The starting design is an 83-residue minibinder that lays its third and fourth helices against a mostly helical surface of its target, a helix-turn-helix transcriptional regulator from Pseudomonadota. All structures and binding effects described here are computed, and none has been measured.

Target sequence: IEAGIVERVRAALLELIPGGLATAEDVARSLAISKRTLQRRLGEEGASFKAVLADVRERLAWHYLDRSDLPYSQIAFLLGYQDPNSFFRAFSTWTGMTPDAARTRATR

Starting binder sequence: MLLKDLTKEQAKEVAKRLAEYVSKANRPLDEEDMKRFMESNGVTASEDFIRFLVQLVDFARFFGLSVEQKFRMFYYFILNSMQ

Computed backbone of the complex, before any changes:
């Protein structure tokens, strides 16, 4: 069964985010389709690019918090944020806690 | 040669070799392994680059990325790090 557009976007983001390539334009180029086609097909599956990106970034954040002792600024970089404060705000929105609180809970 | 001095073609070859190396490994890879890999390819990389690289390798193995996916991820990461 062929993967839907949401799964294709998730897979592309895993490869692109460490390279600083996290825009809808970047993903569309990676999938060899237009940004317009990408957004329309995402909408047909009930998704938006912003929501899929946020979901991928949250999964990656938990991975790095759980498996490493990286400084939070370096985790922000690996998630494709230009600055750590953007990461801190996003993480709080997704989880209701700070990265430090999350890491402390994970080590228990 | 410093990482920033690579051409795109050289970065692509390093990424390809890295993806193959990581895919064939049968044990966890650490900072020493990554440092030795880069040195064997004639590249001097910063401690921060090596730390980031180890985390990407661990991520790629944990999530089961294919050799092609690893290649693309490492290539984009190397290019971004050359800026």
């Amino acid at each position: 069964i062929e993967a839907g557009i949401v799964e294709r976007v998730r897979a592309a983001l895993l490869e692109l985010i460490p390279g600083g390539l996290a825009t809808a334009e970047d993903v569309a180029r990676s999938l060899a389709i237009s940004k317009r086609t990408l957004q329309r097909r995402l909408g047909e599956e009930g998704a938006s690019f912003k929501a899929v990106l946020a979901d991928v970034r949250e999964r990656l954040a938990w991975h790095y918090l759980d498996r490493s002792d990286l400084p939070y600024s370096q985790i922000a970089f690996l998630l494709g944020y230009q600055d750590p404060n953007s990461f801190f705000r996003a993480f709080s929105t997704w989880t209701g806690m700070t990265p430090d609180a999350a890491r402390t809970r994970a080590t228990r | 040669m410093l990482l920033k001095d690579l051409t795109k073609e050289q970065a692509k070859e390093v990424a390809k070799r890295l993806a193959e190396y990581v895919s064939k490994a049968n044990r966890p890879l650490d900072e020493e392994d990554m440092k030795r890999f880069m040195e064997s390819n004639g590249v001097t990389a910063s401690e921060d680059f090596i730390r980031f690289l180890v985390q990407l390798v661990d991520f790629a193995r944990f999530f089961g990325l294919s050799v092609e996916q690893k290649f693309r991820m490492f290539y984009y990461f190397i290019l971004n790090s050359m800026q």

From the binder's third helix, Phe52, Leu56 and Phe59 meet a largely hydrophobic patch that includes target Leu14, Pro18, Leu60, Phe77 and Leu78, while Asp58 forms a salt bridge with target Arg67. The fourth helix covers the target from Glu15 to Leu21. Each design below is made from, and compared with, the parent sequence, meaning the best binder up to that point.

The first design puts glutamine in place of Leu56, which rests on target Pro18 and Leu78. The edit is predicted to destabilize the complex and is not kept. No reliable binding arrangement emerges, probably because a polar amide is poorly satisfied between two nonpolar side chains.

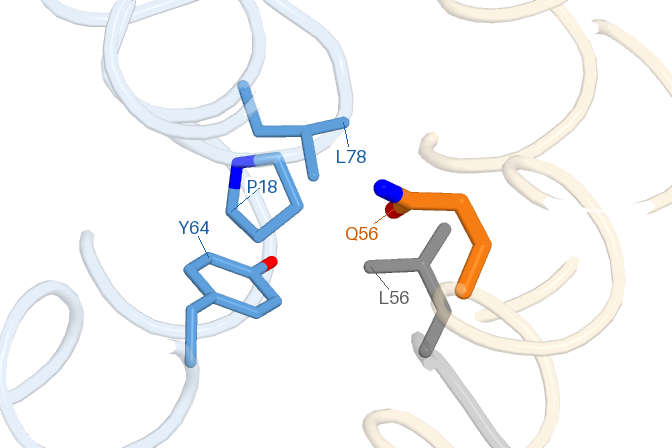
Glutamine in place of Leu56, with the old side chain in gray, the new one in orange, and target Pro18, Tyr64 and Leu78 in blue. The close-ups each come from a single predicted structure, whose polar contacts are dashed; a bond that most other predictions lack is treated as absent in the text.

Next, isoleucine in place of Phe52 is paired with glutamate in place of Leu56. Together the original residues cover target Pro18, Gln74, Phe77 and Leu78. This design is far less likely to bind, by the model, and both edits are dropped. Its placement is uncertain, and either the lost ring or the added charge could be responsible.

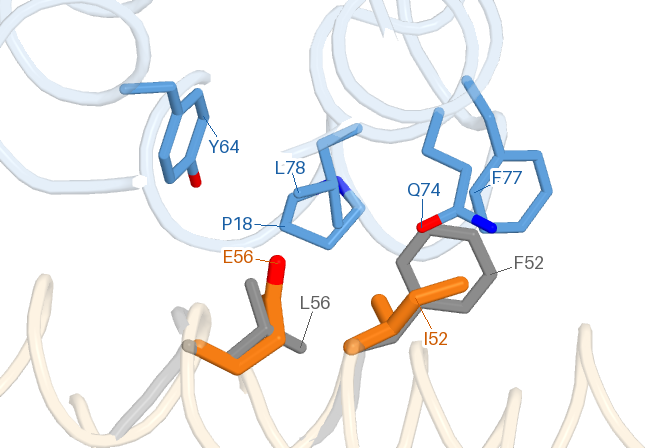
Isoleucine in place of Phe52 and glutamate in place of Leu56, overlaid on the parent's pose near target Pro18, Gln74, Phe77 and Leu78.

Leucine in place of Gln55 changes a residue that leans on target Leu70. The design is expected to be a weaker binder, so glutamine stays. The model cannot place it with confidence, leaving no contacts to explain the loss.

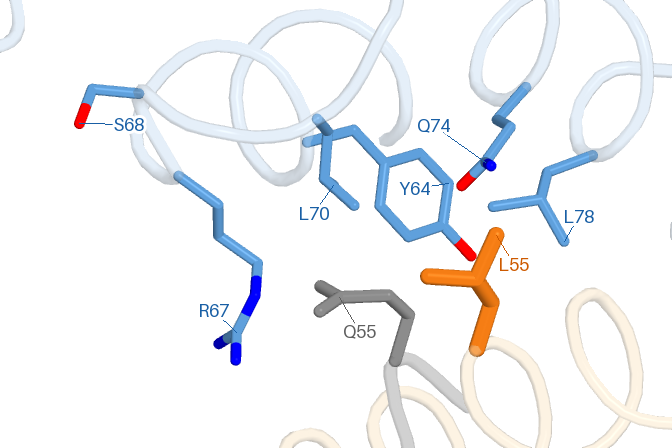
Leucine in place of Gln55, near target Tyr64, Ser68 and Leu70.

Histidine in place of Gln55 offers the same target leucine a polar ring. Predicted affinity is about the same, and the parent sequence is retained. Histidine keeps the contact with target Leu70, suggesting that it can do much the same job as the amide.

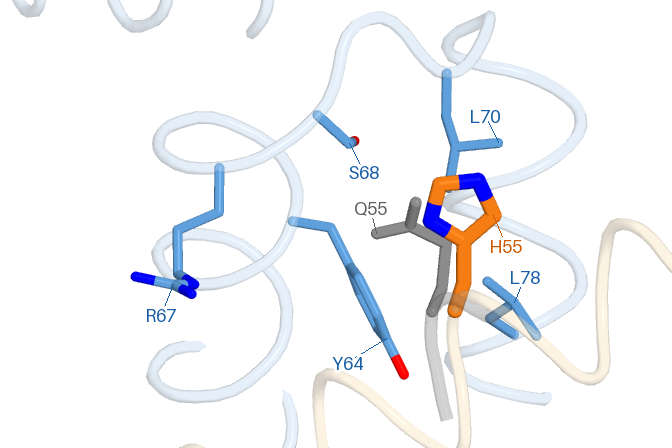
Histidine in place of Gln55, near target Tyr64, Ser68 and Leu70.

Glutamate in place of Leu56 now appears alone, at the contact with target Pro18 and Leu78. It is expected to reduce affinity sharply and is discarded. There is no dependable pose, but burying a carboxylate would plausibly cost even more than burying glutamine's amide. This edit could account for the earlier pair's result, so the effect of isoleucine at binder position 52 remains unknown.

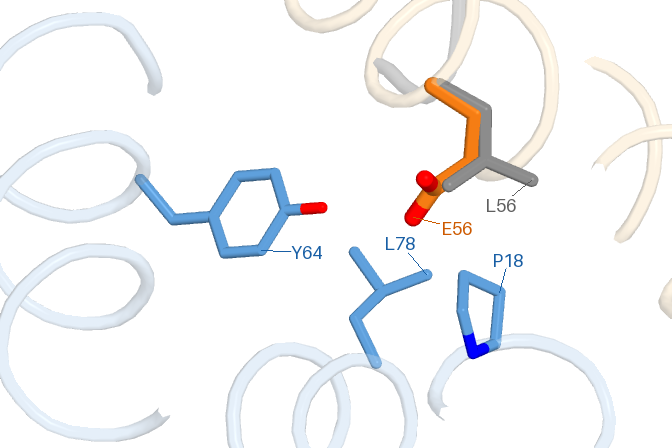
Glutamate in place of Leu56, overlaid on the parent's pose beside target Pro18, Tyr64 and Leu78.

On the fourth helix, asparagine goes in place of Met73, which lies across target Glu15 and Pro18. The model rates this design less likely to bind, and methionine remains. The geometry is unresolved, though a short polar side chain presumably cannot supply methionine's nonpolar reach.

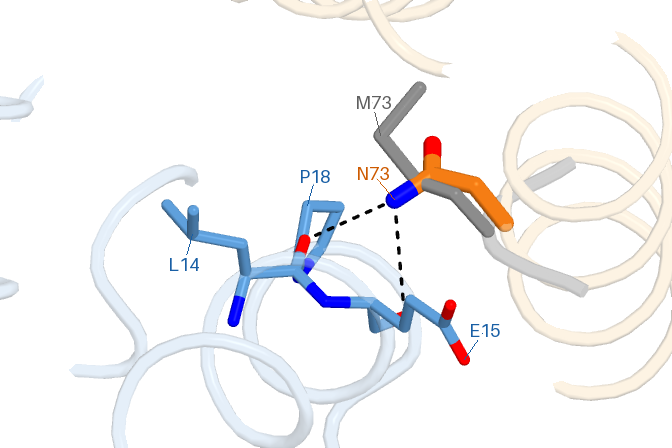
Asparagine in place of Met73, beside target Leu14, Glu15 and Pro18.

Another design combines tryptophan in place of Phe59 with tyrosine in place of Met73. The phenylalanine sits against target Leu14, Leu60 and His63, and the methionine against target Glu15 and Pro18. The pair is predicted to destabilize the complex greatly and is not adopted. The binder finds no convincing position. Larger rings may crowd the interface, but the two effects cannot be separated.

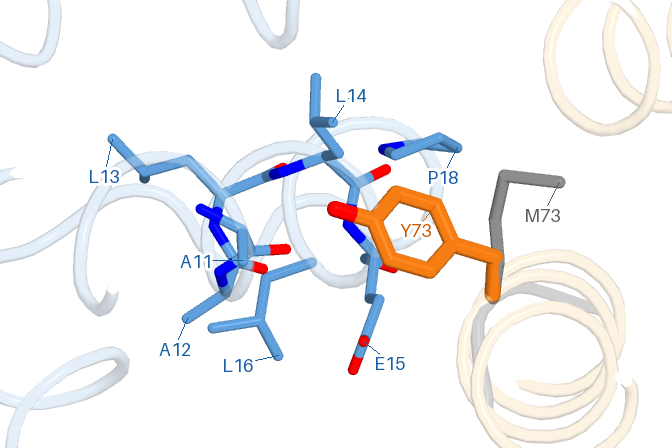
Tyrosine in place of Met73, overlaid on the parent's pose near target Leu14, Glu15 and Pro18.

Isoleucine in place of Tyr76 replaces a ring that touches target Leu16 and Leu21. The result is expected to be a much weaker binder and is set aside. With no trustworthy pose the cause is unclear, although a side chain that branches next to the backbone may fit this helical site badly.

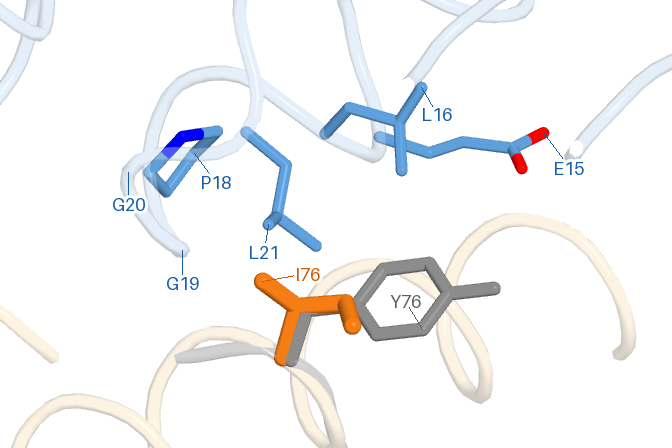
Isoleucine in place of Tyr76, overlaid on the parent's pose near target Glu15, Leu16 and Leu21.

Asparagine in place of Tyr76 takes the same ring away from those two target leucines. This edit is predicted to stabilize the complex, and it enters the parent sequence. Asn76 makes a hydrogen bond to the backbone of target Glu15, so a well-placed polar group seems to be worth more here than hydrophobic bulk.

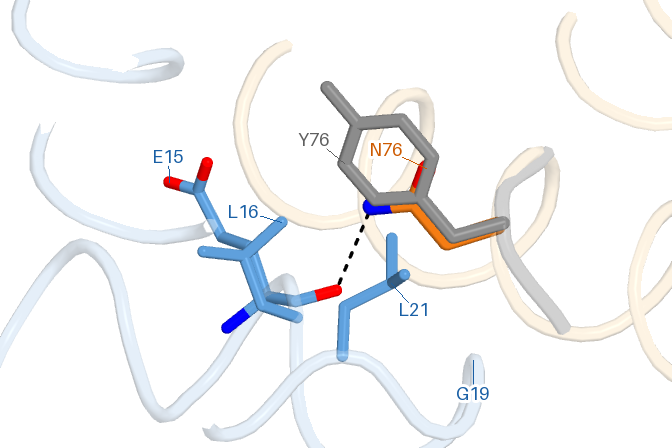
Asparagine in place of Tyr76, beside target Glu15, Leu16, Gly19 and Leu21.

On this new background, leucine in place of Gln55 again alters the contact with target Leu70. It is expected to reduce affinity and is left out. This time the leucine is seen against target Tyr64, Ser68 and Leu70. Binder Phe52, Asp58 and Phe59 also gain interactions, while binder Phe62 parts from target Arg67. These mostly added contacts do not explain the result.

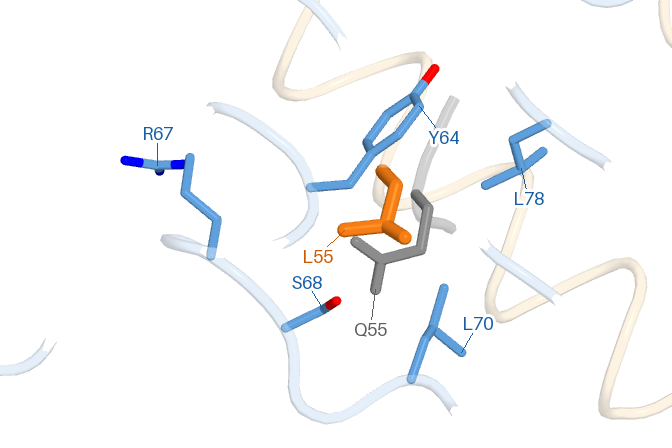
Leucine in place of Gln55, with target Tyr64, Arg67, Ser68 and Leu70.

Isoleucine in place of Met73 puts a different hydrophobic shape over target Glu15 and Pro18. By the model, the design is far less likely to bind, and the parent sequence stands. No clear docking is found. Since asparagine also fares poorly, the site probably favors methionine's length and flexibility as well as its nonpolar character.

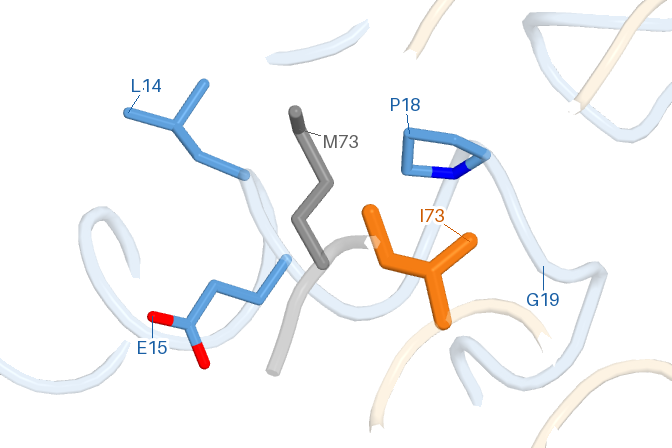
Isoleucine in place of Met73, beside target Leu14, Glu15, Pro18 and Gly19.

Next is tyrosine in place of Arg51, which in the parent sequence touches target Leu70 and hydrogen-bonds to target Gln74. A weaker binder is expected, so arginine is retained. Tyrosine preserves both interactions and lies more closely against target Gln74, while binder Gln55 reaches target Leu78. The contacts offer no evident reason for the decline.

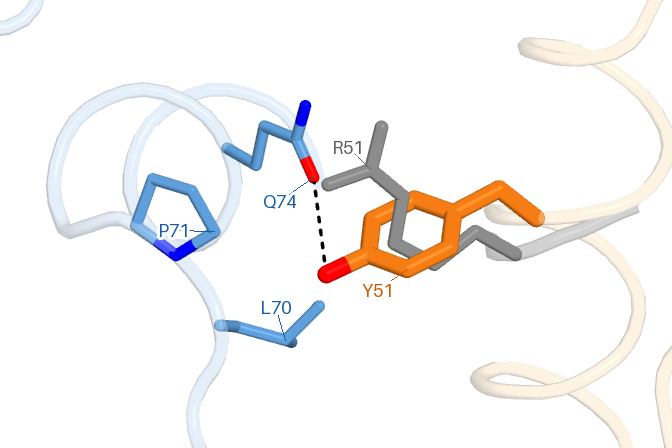
Tyrosine in place of Arg51, beside target Leu70, Pro71 and Gln74.

Glycine in place of Arg72 removes a side chain that runs along target Glu15 and forms a salt bridge with it. The edit is predicted to destabilize the complex and is dropped. Glycine scarcely reaches the glutamate. Binder Met73 also loses target Glu15, and binder Phe52 loses target Phe77, although binder Gln55 gains target Tyr64. The missing charge pair and glycine's low helix propensity may both contribute.

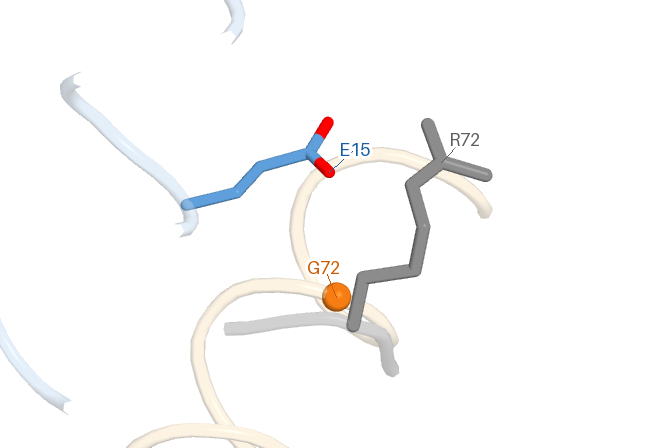
Glycine in place of Arg72, opposite target Glu15.

Valine in place of Leu56 shortens the side chain facing target Pro18 and Leu78. This is expected to reduce affinity, and leucine stays. Valine only grazes those residues, and binder Arg51 comes away from target Leu70. Taken with glutamine and glutamate, this suggests that the position needs both hydrophobicity and sufficient length.

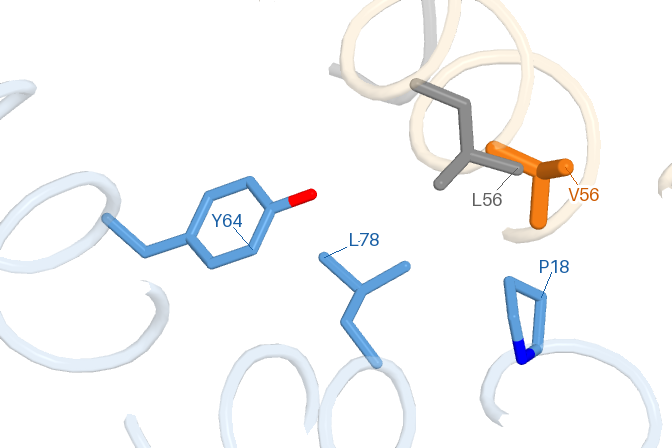
Valine in place of Leu56, beside target Pro18, Tyr64 and Leu78.

Aspartate in place of Phe63 comes together with methionine in place of Leu65, in the loop after the third helix. The phenylalanine rests on target His63, while the leucine only brushes target Leu14. This design is expected to be a much stronger binder, and both edits pass into the parent sequence. Asp63 forms a salt bridge with target Arg59, and Met65 settles against target Leu14. Farther off, binder Asp48 gains a hydrogen bond to target Gln74, and binder Gln55 meets target Tyr64. Charge pairing and longer nonpolar reach are both plausible causes, but no design isolates either edit.

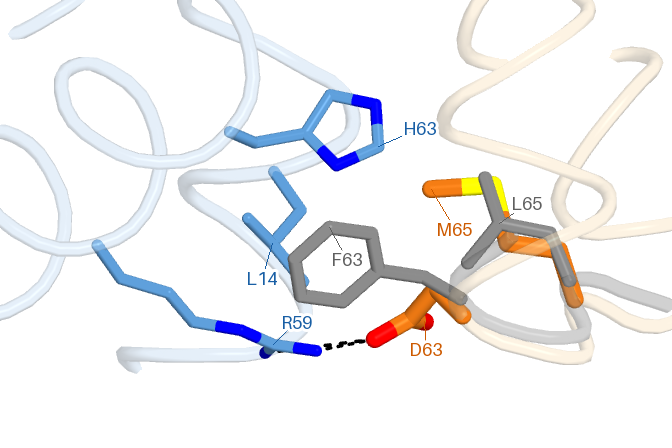
Aspartate in place of Phe63 and methionine in place of Leu65, with target Leu14, Arg59 and His63.

Methionine in place of Gln55 changes a residue that now contacts target Tyr64, Ser68 and Leu70. The predicted stability of the complex is essentially unchanged, and glutamine is kept. Methionine holds those contacts, and both it and binder Asp58 pick up packing against target Arg67. As histidine and methionine are both tolerated, leucine's difficulty here may lie in its shape more than its hydrophobicity.

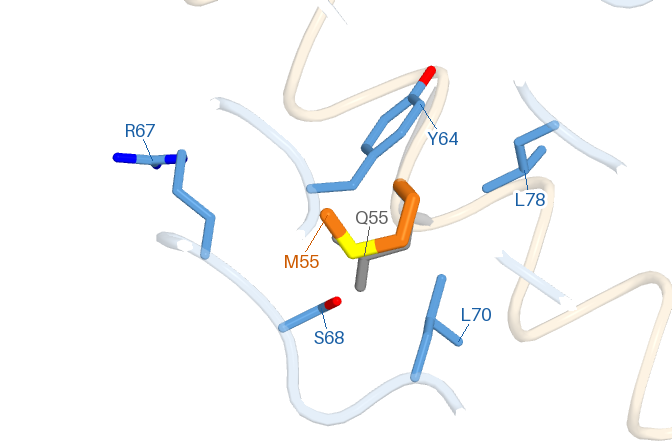
Methionine in place of Gln55, with target Tyr64, Arg67, Ser68 and Leu70.

Methionine in place of Phe52 replaces a ring that at this stage touches target Gln74 and Leu78. The edit is expected to enhance affinity and is carried forward. Met52 keeps both neighbors and adds target Phe77. The binder's own Phe77 now meets target Phe77 and Leu78, and binder Asn80 hydrogen-bonds to the backbone of target Pro18. The flexible chain may let the two helices seat more closely on the target.

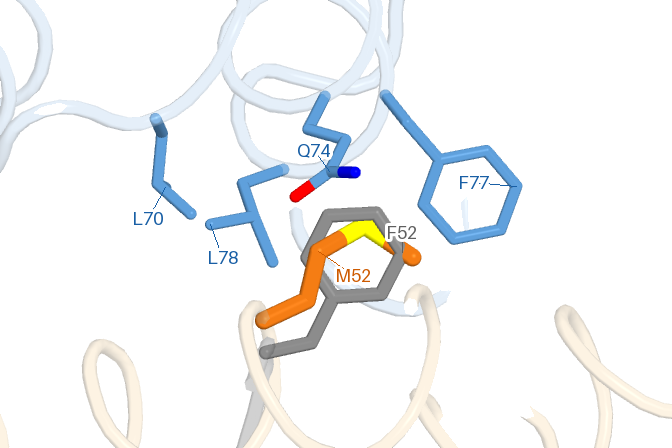
Methionine in place of Phe52, with target Leu70, Gln74, Phe77 and Leu78.

Glutamate in place of Asn76 is combined with glutamate in place of Asn80. The asparagines hydrogen-bond to the target backbone at Glu15 and Pro18 respectively, and Asn80 also touches target Gly19 and Phe77. The pair is predicted to destabilize the complex severely, and neither edit is kept. The model gives no firm pose. Carboxylates cannot donate hydrogen bonds to backbone carbonyls and may be repelled by target Glu15, though each edit's share is unknown.

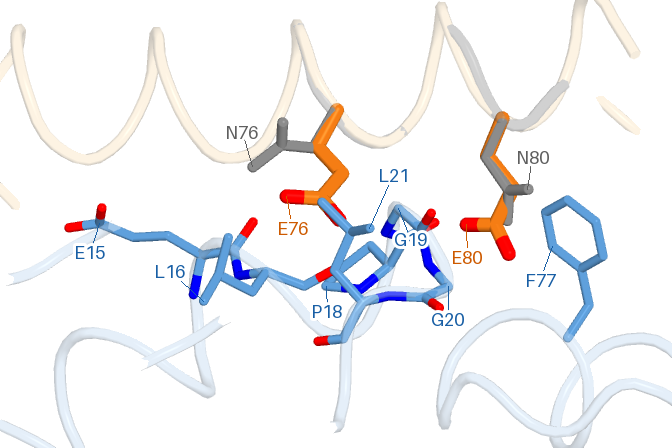
Glutamate in place of both Asn76 and Asn80, overlaid on the parent's pose near target Glu15, Pro18, Gly19 and Phe77.

The best design overall carries Met52, Asp63, Met65 and Asn76. It has a confidently modelled interface and is expected to be a much stronger binder than the starting design.

Final binder sequence: MLLKDLTKEQAKEVAKRLAEYVSKANRPLDEEDMKRFMESNGVTASEDFIRMLVQLVDFARFDGMSVEQKFRMFYNFILNSMQ

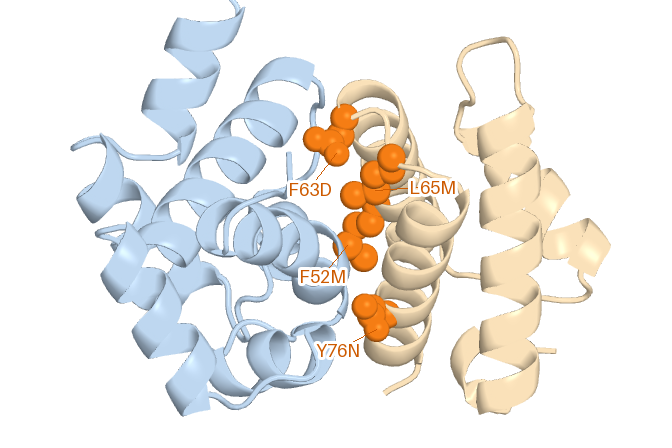
The final complex, with the target in pale blue, the binder in pale orange and the side chains that differ from the start as orange spheres.

Against this target, the predictions favor a hydrophobic center of closely fitted side chains. Binder Met52, Leu56, Met73 and Phe77 together cover target Pro18, Phe77 and Leu78, while binder Phe59 lies on target Leu14, Leu60 and His63. Flexible methionine suits binder positions 52 and 73, and position 56 prefers leucine's nonpolar reach.

Around that center, they favor charges that complement the target's: binder Arg72 opposite Glu15, Asp58 opposite Arg67, and Asp63 opposite Arg59. Asp58 is never varied, and Asp63 is supported only jointly with Met65, which reaches target Leu14. Small neutral amides at binder positions 76 and 80 engage the target backbone, and position 55 accepts glutamine, histidine or methionine. The predictions argue against polar, charged or shorter residues at binder position 56, asparagine or isoleucine at 73, leucine at 55, tyrosine at 51, glycine at 72, isoleucine at 76, larger rings at 59 and 73 together, and paired glutamates at 76 and 80.